The target is a DUF4286 family protein from Bacteroidales.

Target sequence: MVVNTTFHVEQSIEQEFIDWIRSDYISEAVTKAHLHTPLFMRILTPMEGGTGYAVQLQAQSKAHVEEWLEAIQPRLLSAMAQKWGKKVMFFTTVMEKVK

Starting binder sequence: SRLLEFIKAYARIMFGIPDDYTIEPDIIGVNEDTNIATIEFTVRDKDGEVVMVFTALANASKLDD

Co-folded model of the target and the binder:
């Protein structure tokens, strides 16, 4: 299963955001949620008011996805929102590989 | 709201949704412990035919903006 979170980030906090994704967000996803194969990508299409980023993570089971979405990711996103407020927005989509 | 417009804009790019297709949100649930909303988006073509449905998870408090 694949979990993708898309972020929209205003320029003023962009570098701090990148650093936090690398140091905190992905680290927690891998070590605490047992997700793997992280991809951290910039969305190259120009967007108003900021830059798009995607963090894509793989899960071996539905249970790992549920732990991430229900317990671990919300805490990380809440910390992000407390720090940067309206300067960052996000949404998450879940996908599965077609056999 | 600003959140819903952000989701639609990025979804058009990521899923290749033409500008003349409509994307309509429906909030189908909110987890009160995490404040995360589950939002169902219905994509319709120019003739009103449903061509795609996708679900996004987003911060419930920003839906009112």
């Amino acid at each position: 299963m694949v979990v993708n979170t898309t972020f929209h980030v205003e320029q003023s906090i962009e570098q701090e955001f990148i650093d936090w994704i690398r140091s905190d967000y992905i680290s927690e996803a891998v070590t605490k949620a047992h997700l793997h194969t992280p991809l951290f990508m910039r969305i190259l299409t120009p967007m108003e008011g900021g830059t798009g980023y995607a963090v894509q993570l793989q899960a071996q089971s539905k249970a790992h996805v549920e732990e991430w979405l229900e317990a671990i990711q919300p805490r990380l996103l809440s910390a992000m929102a407390q720090k940067w407020g309206k300067k960052v927005m996000f949404f998450t989509t879940v996908m599965e590989k077609v056999k | 709201s600003r959140l819903l417009e952000f989701i639609k804009a990025y979804a058009r790019i990521m899923f290749g949704i033409p500008d003349d297709y409509t994307i309509e949100p429906d909030i189908i649930g909110v987890n009160e412990d995490t404040n995360i909303a589950t939002i169902e988006f219905t994509v319709r073509d120019k003739d009103g035919e449903v061509v795609m449905v996708f679900t996004a998870l987003a911060n419930a408090s920003k839906l009112d903006d």

All structures and binding effects described here are computed, not measured.

Suppose I13->V + T34->K + A56->L were present. Would the binder be expected to bind more poorly? Yes, more poorly, by prediction. The mutations fall in the binder's first helix, a loop and its third strand. Neither version can be placed reliably on the target, so contacts offer no explanation. The starting design remains the template, the best design so far and the basis of the next variant.

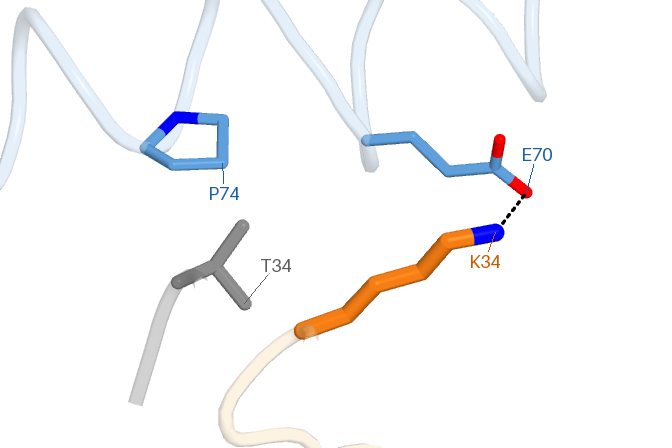
T34->K near target E70 and P74, with the old side chain gray, the new one orange and target residues blue. Each close-up shows one of several predicted models, with close polar atoms joined by dashes; some don't hold up in repeat predictions, and the text doesn't count them.

What is the best estimate of whether E5->R + A9->H + K62->Q strengthens, weakens or preserves binding? It strengthens it greatly, by this estimate. A well-defined complex now appears. In the binder's first helix, H9 hydrogen-bonds to the backbone of target P46 and rests against target M47, which R5 only grazes. Binder loop residue Q62 hydrogen-bonds to the backbone of target V88. These bonds may anchor the binder, though no single mutation can take the credit. All three enter the template.

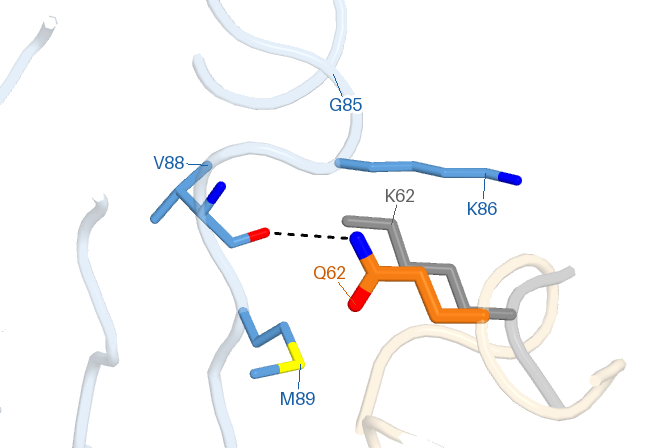
K62->Q with target G85, K86, V88 and M89.

Is the interaction likely to be reinforced by S61->D? No, it is likely left as is. Neither serine nor aspartate at this binder loop position keeps hold of the target, so the added charge presumably has little to act on. The template keeps S61.

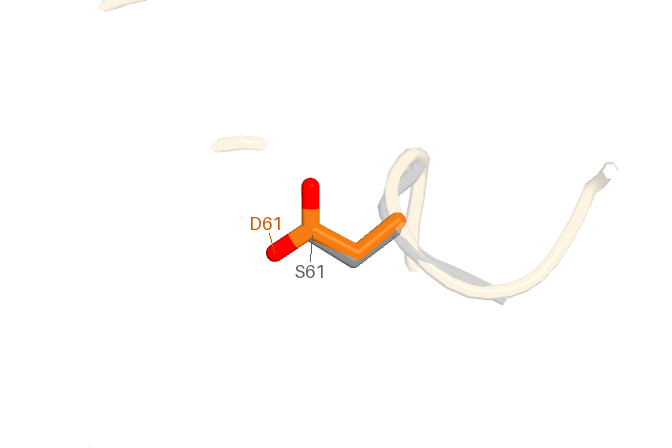
S61->D, with no target residue near enough to draw.

Does M14->Q make the binder bind better? Yes, predicted binding goes up. In the first helix, methionine lies against target F91, whereas glutamine hydrogen-bonds to target T93. An amide of similar reach can pair with a threonine hydroxyl, which probably suits this spot better than nonpolar contact. Q14 joins the template.

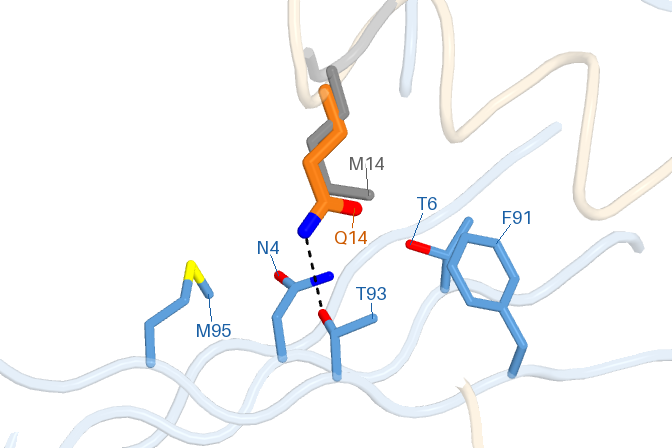
M14->Q with target N4, T6, F91, T93 and M95.

For F6->N + I7->L + N59->Y, which way does predicted binding move? Sharply downward. Binder F6 spreads across target T6, F7, H8, M47 and M89 through F91, but the small, polar asparagine retains only M89. Binder L7 still meets target F91, and Y59, in the third strand, adds contacts around target L77, M80 and A81. Binder Y10 gains a hydrogen bond to target H8, while H9 loses its bond to target P46. Lost nonpolar coverage at position 6 is a plausible cause, and the template stands.

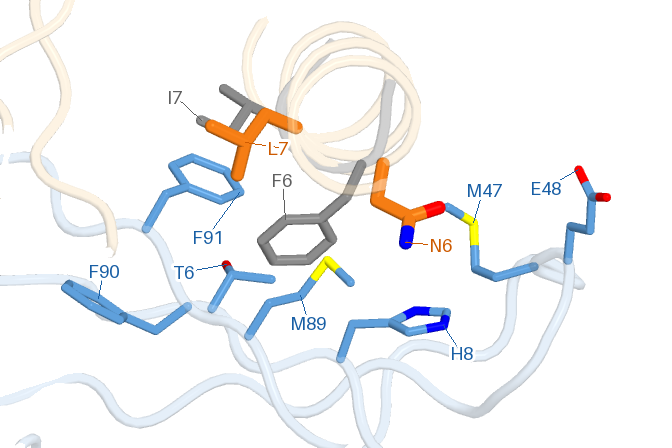
F6->N + I7->L with target H8, M47, M89, F90 and F91.

If R5->L + A11->M were present, would this be a poorer binder? Yes, a much poorer one in the model. Binder R5 and A11, both in the first helix, only brush target M47 and F91 respectively, and their replacements make no lasting contact. Binder Q14 also loses its bond to target T93, suggesting an indirect disturbance. Neither mutation is kept.

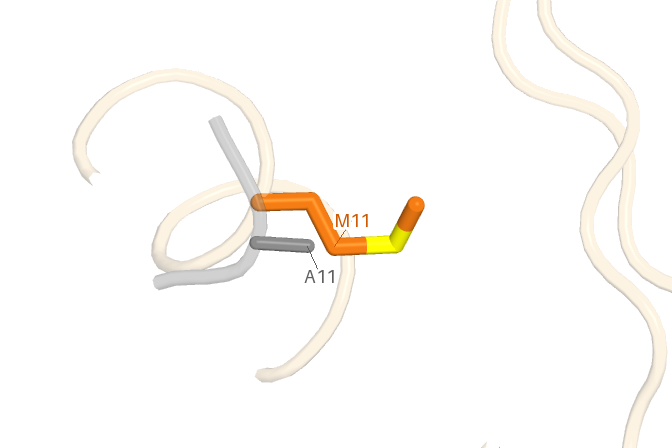
A11->M, with no target residue within drawing range.

Would you estimate that L3->I + A11->R + L57->F strengthens, weakens or preserves binding? It weakens it greatly, by this estimate. In the template, helix residue L3 touches target M89, and strand residue L57 touches target L69 while pairing with T92 backbone to backbone. The variant has no dependable placement, so the damage cannot be traced to one mutation. It is set aside.

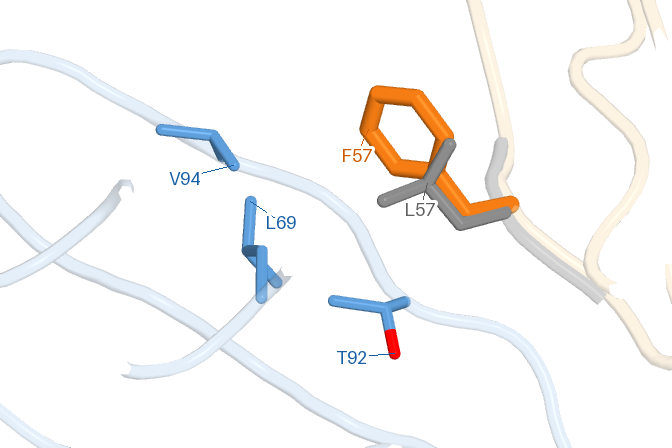
L57->F with target L69, T92 and V94.

Is F6->M + T55->I likely to reinforce the interaction? Yes, it is likely reinforced. Binder M6 gives up target T6 and F7 but keeps H8, M47, M89, F90 and F91, and binder Y10 gains a hydrogen bond to target H8. In the third strand, I55 skims target T92 and T93 just as threonine does. Flexible, nonpolar methionine may fit this patch more comfortably than a rigid ring, although the mutations are not tested separately. Both pass into the template.

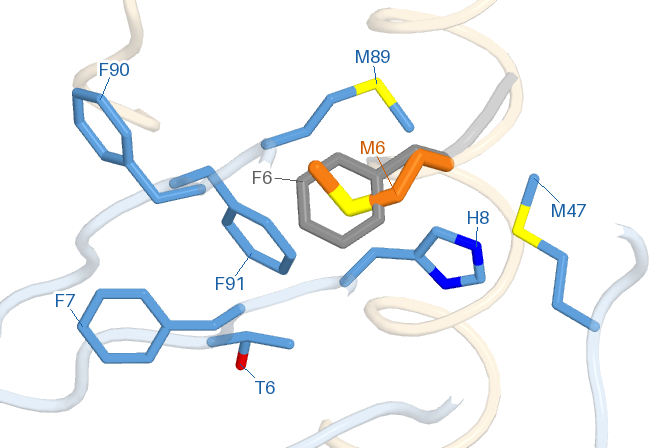
F6->M with target T6, F7, H8, M47, M89, F90 and F91.

Does Q62->T improve binding? No, the binder is predicted to bind far worse. Its loop loses the hydrogen bond to the backbone of target V88, and a new contact between binder I13 and target I43 does not compensate. Threonine is polar too, but probably too short to reach. Q62 stays.

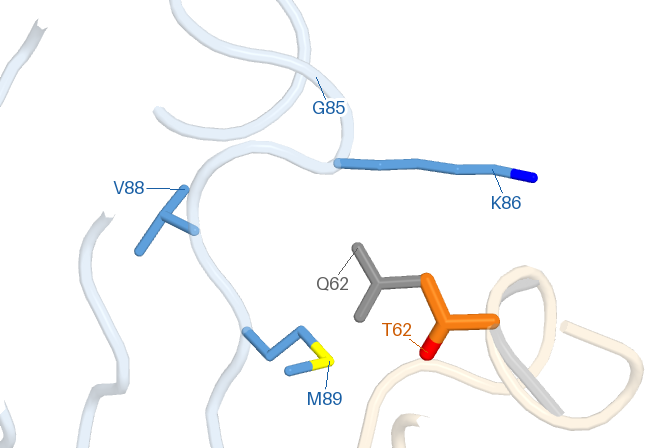
Q62->T with target G85, K86, V88 and M89.

In which direction does Y10->L + Q14->R + L57->F shift computed binding? Steeply downward. Binder Y10 hydrogen-bonds to target H8 and the G52 backbone. Leucine can do neither, though it still touches target I43, M47 and F91. Binder R14 trades the bond with target T93 for glancing contact with N4 and M95, and binder F57 keeps its backbone pairing but leaves target L69. Any of these losses could matter, and the template is unchanged.

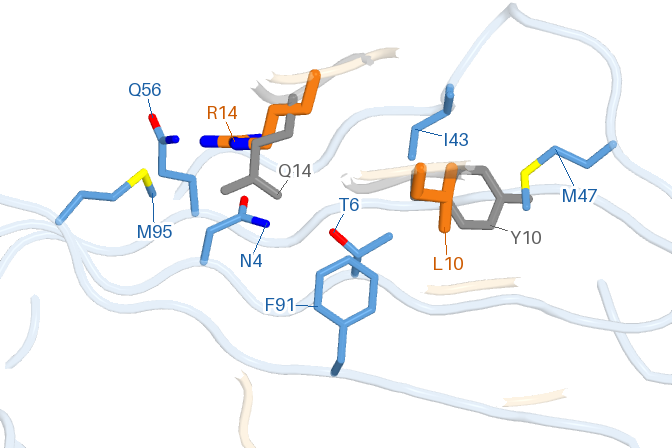
Y10->L + Q14->R with target N4, T6, I43, M47, F91 and M95.

Suppose the binder carried Q14->L + T34->K + Q62->V. Would it bind more poorly? Yes, far more poorly, according to the prediction. Nonpolar L14 and V62 forfeit the glutamines' hydrogen bonds to target T93 and V88. Binder loop residue K34 keeps contact with target P74 and gains a bond to the E70 backbone, and binder N59 bonds to the backbone of target F90. These gains apparently cannot replace the glutamines, so the variant is dropped.

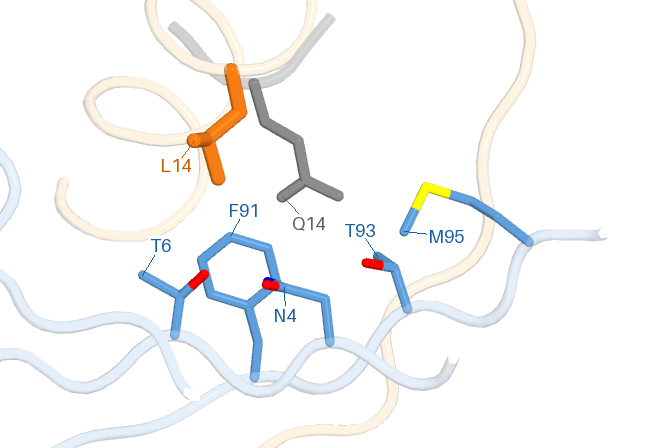
Q14->L with target N4, T6, F91, T93 and M95.

By your estimate, does I7->L + Y10->L strengthen, weaken or preserve binding? It is estimated to weaken it severely. Both helix residues touch target F91 in the template, but the variant no longer settles into a reliable position. Losing the tyrosine's ring and hydroxyl is a likely contributor, though each mutation has appeared only in combinations that fare badly. The template keeps I7 and Y10.

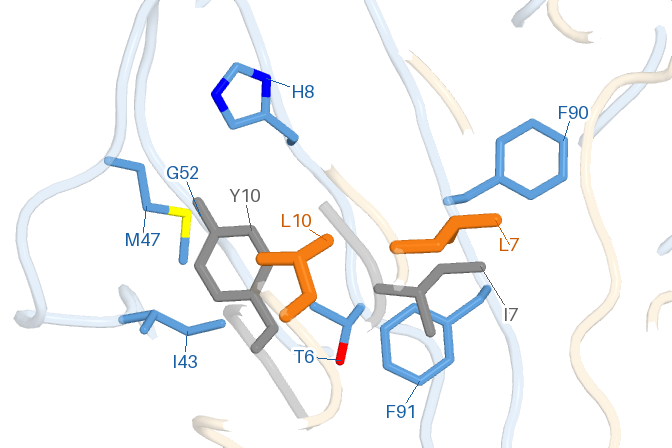
I7->L + Y10->L with target T6, H8, I43, M47, G52, F90 and F91.

Is the interaction likely to be reinforced by M6->Y? No, it is likely undermined, and badly. Binder Y6 hydrogen-bonds to the backbone of target E48 and still meets H8, M47 and M89, but loses F90 and F91. Phenylalanine reaches both, so the ring alone is probably not the problem. The hydroxyl may draw the side chain away from them. M6 is retained.

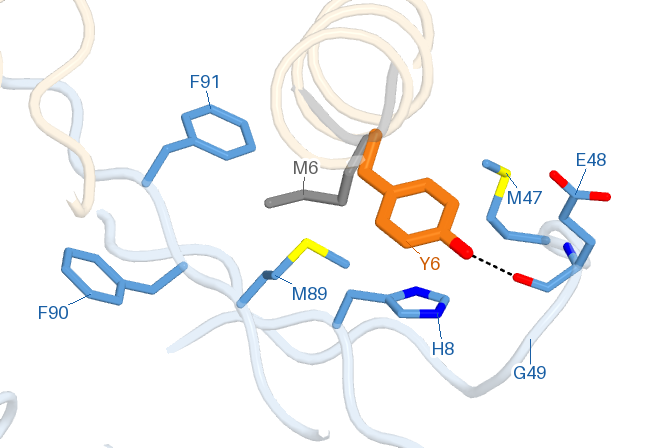
M6->Y with target H8, M47, E48, M89, F90 and F91.

Does A11->F + L57->T make binding better? No, predicted binding falls a long way. Binder F11 gains contact with target F91 and T93, but Q14 loses its bond to that same T93, perhaps through crowding. The shorter T57 preserves the backbone pairing yet misses target L69, and binder M6 slips off target M47. The template stays as it is.

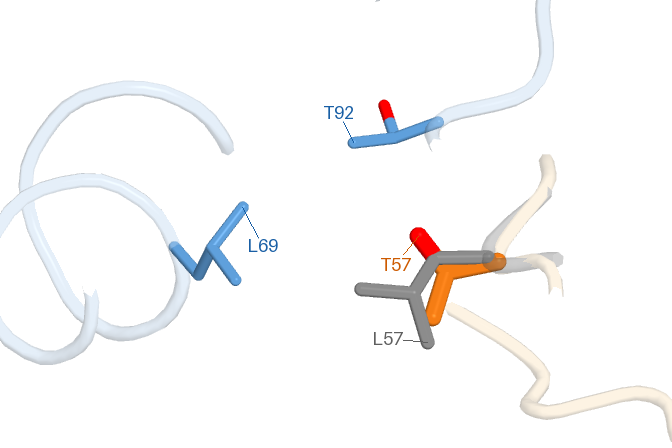
L57->T with target L69 and T92.

For R2->N + Y10->F + I13->Y, what is the direction of the modelled change in binding? Strongly downward. All three sit in the first helix. Neutral N2 loses arginine's salt bridge to target E10 and its bond to the K86 backbone. Binder F10, lacking a hydroxyl, loses the bonds to target H8 and G52, while Y13 touches target T45 as isoleucine does. Binder Q14 also lets go of target T93. The missing polar links probably explain the decline, and nothing is carried forward.

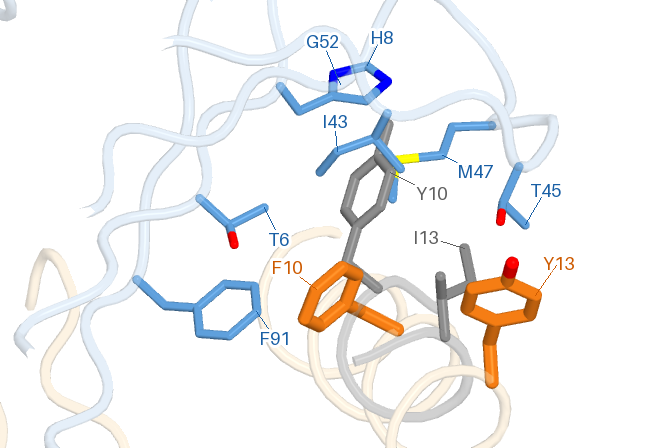
Y10->F + I13->Y with target T6, H8, I43, T45, M47, G52 and F91.

With A56->V + N59->D present, would this be a poorer binder? Yes, a poorer one, as computed. In the third strand, V56 touches target T93 as well as F91, but binder A58 loses contact with F91. Binder D59 stays against target F90, putting a charge beside a nonpolar ring. Either the bulk or the charge could be responsible, and the template keeps A56 and N59.

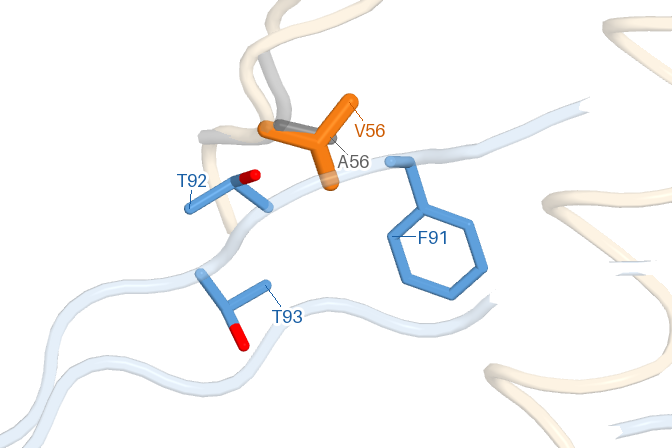
A56->V with target F91, T92 and T93.

What is your estimate for R5->K + L57->M: does it strengthen, weaken or preserve binding? It preserves it, by this estimate. Binder K5 retains the positive charge and the faint contact with target M47. Binder M57 keeps both target L69 and the backbone pairing with T92, adding some contact with the latter. These conservative swaps seem tolerated, but the template does not change.

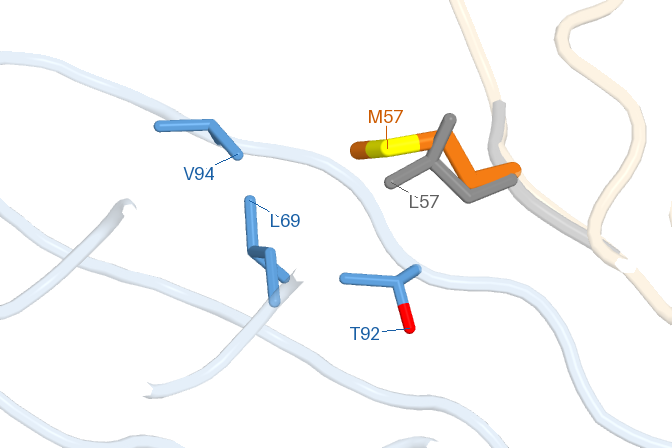
R5->K + L57->M is shown at position 57, with target L69, T92 and V94.

Which design comes out best overall? The one carrying E5->R + F6->M + A9->H + M14->Q + T55->I + K62->Q, which has a well-defined modelled interface and is predicted to bind far better than the start.

Final binder sequence: SRLLRMIKHYARIQFGIPDDYTIEPDIIGVNEDTNIATIEFTVRDKDGEVVMVFIALANASQLDD

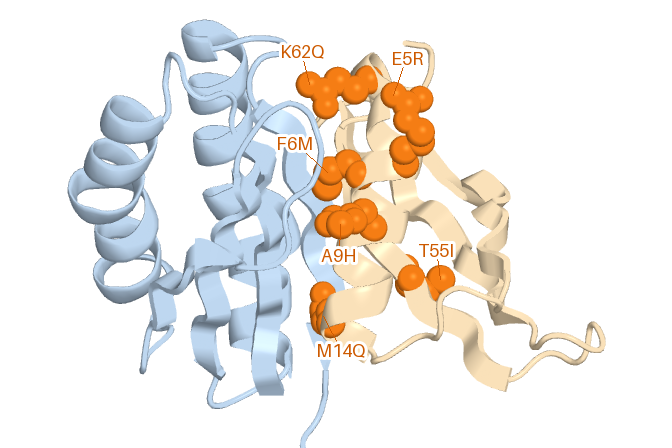
The final complex, with the target pale blue, the binder pale orange and side chains that differ from the start as orange spheres.

What does this target want from a binder? The predictions favor nonpolar cover for target M47 and M89 through F91, supplied by binder L3, M6, I7 and the ring of Y10, with small A56 and A58 beside target F91. At binder position 57 they favor leucine or methionine, reaching target L69 while the backbone pairs with T92.

Around this core, they favor polar side chains with the right reach: binder R2 to target E10, H9 to the target's T45 and P46 backbone, Y10 to target H8 and G52, Q14 to target T93, and Q62 to the target's V88 backbone. Single mutations give the clearest support for Q14, Q62 and methionine over tyrosine at position 6, while the rest is inferred from contacts and combined changes.

The predictions argue against polar residues at binder position 6, enlarging A11 or A56, removing the hydroxyl of Y10, and shortening either glutamine or making it nonpolar. New contacts elsewhere repeatedly fail to make up for the loss of these interactions.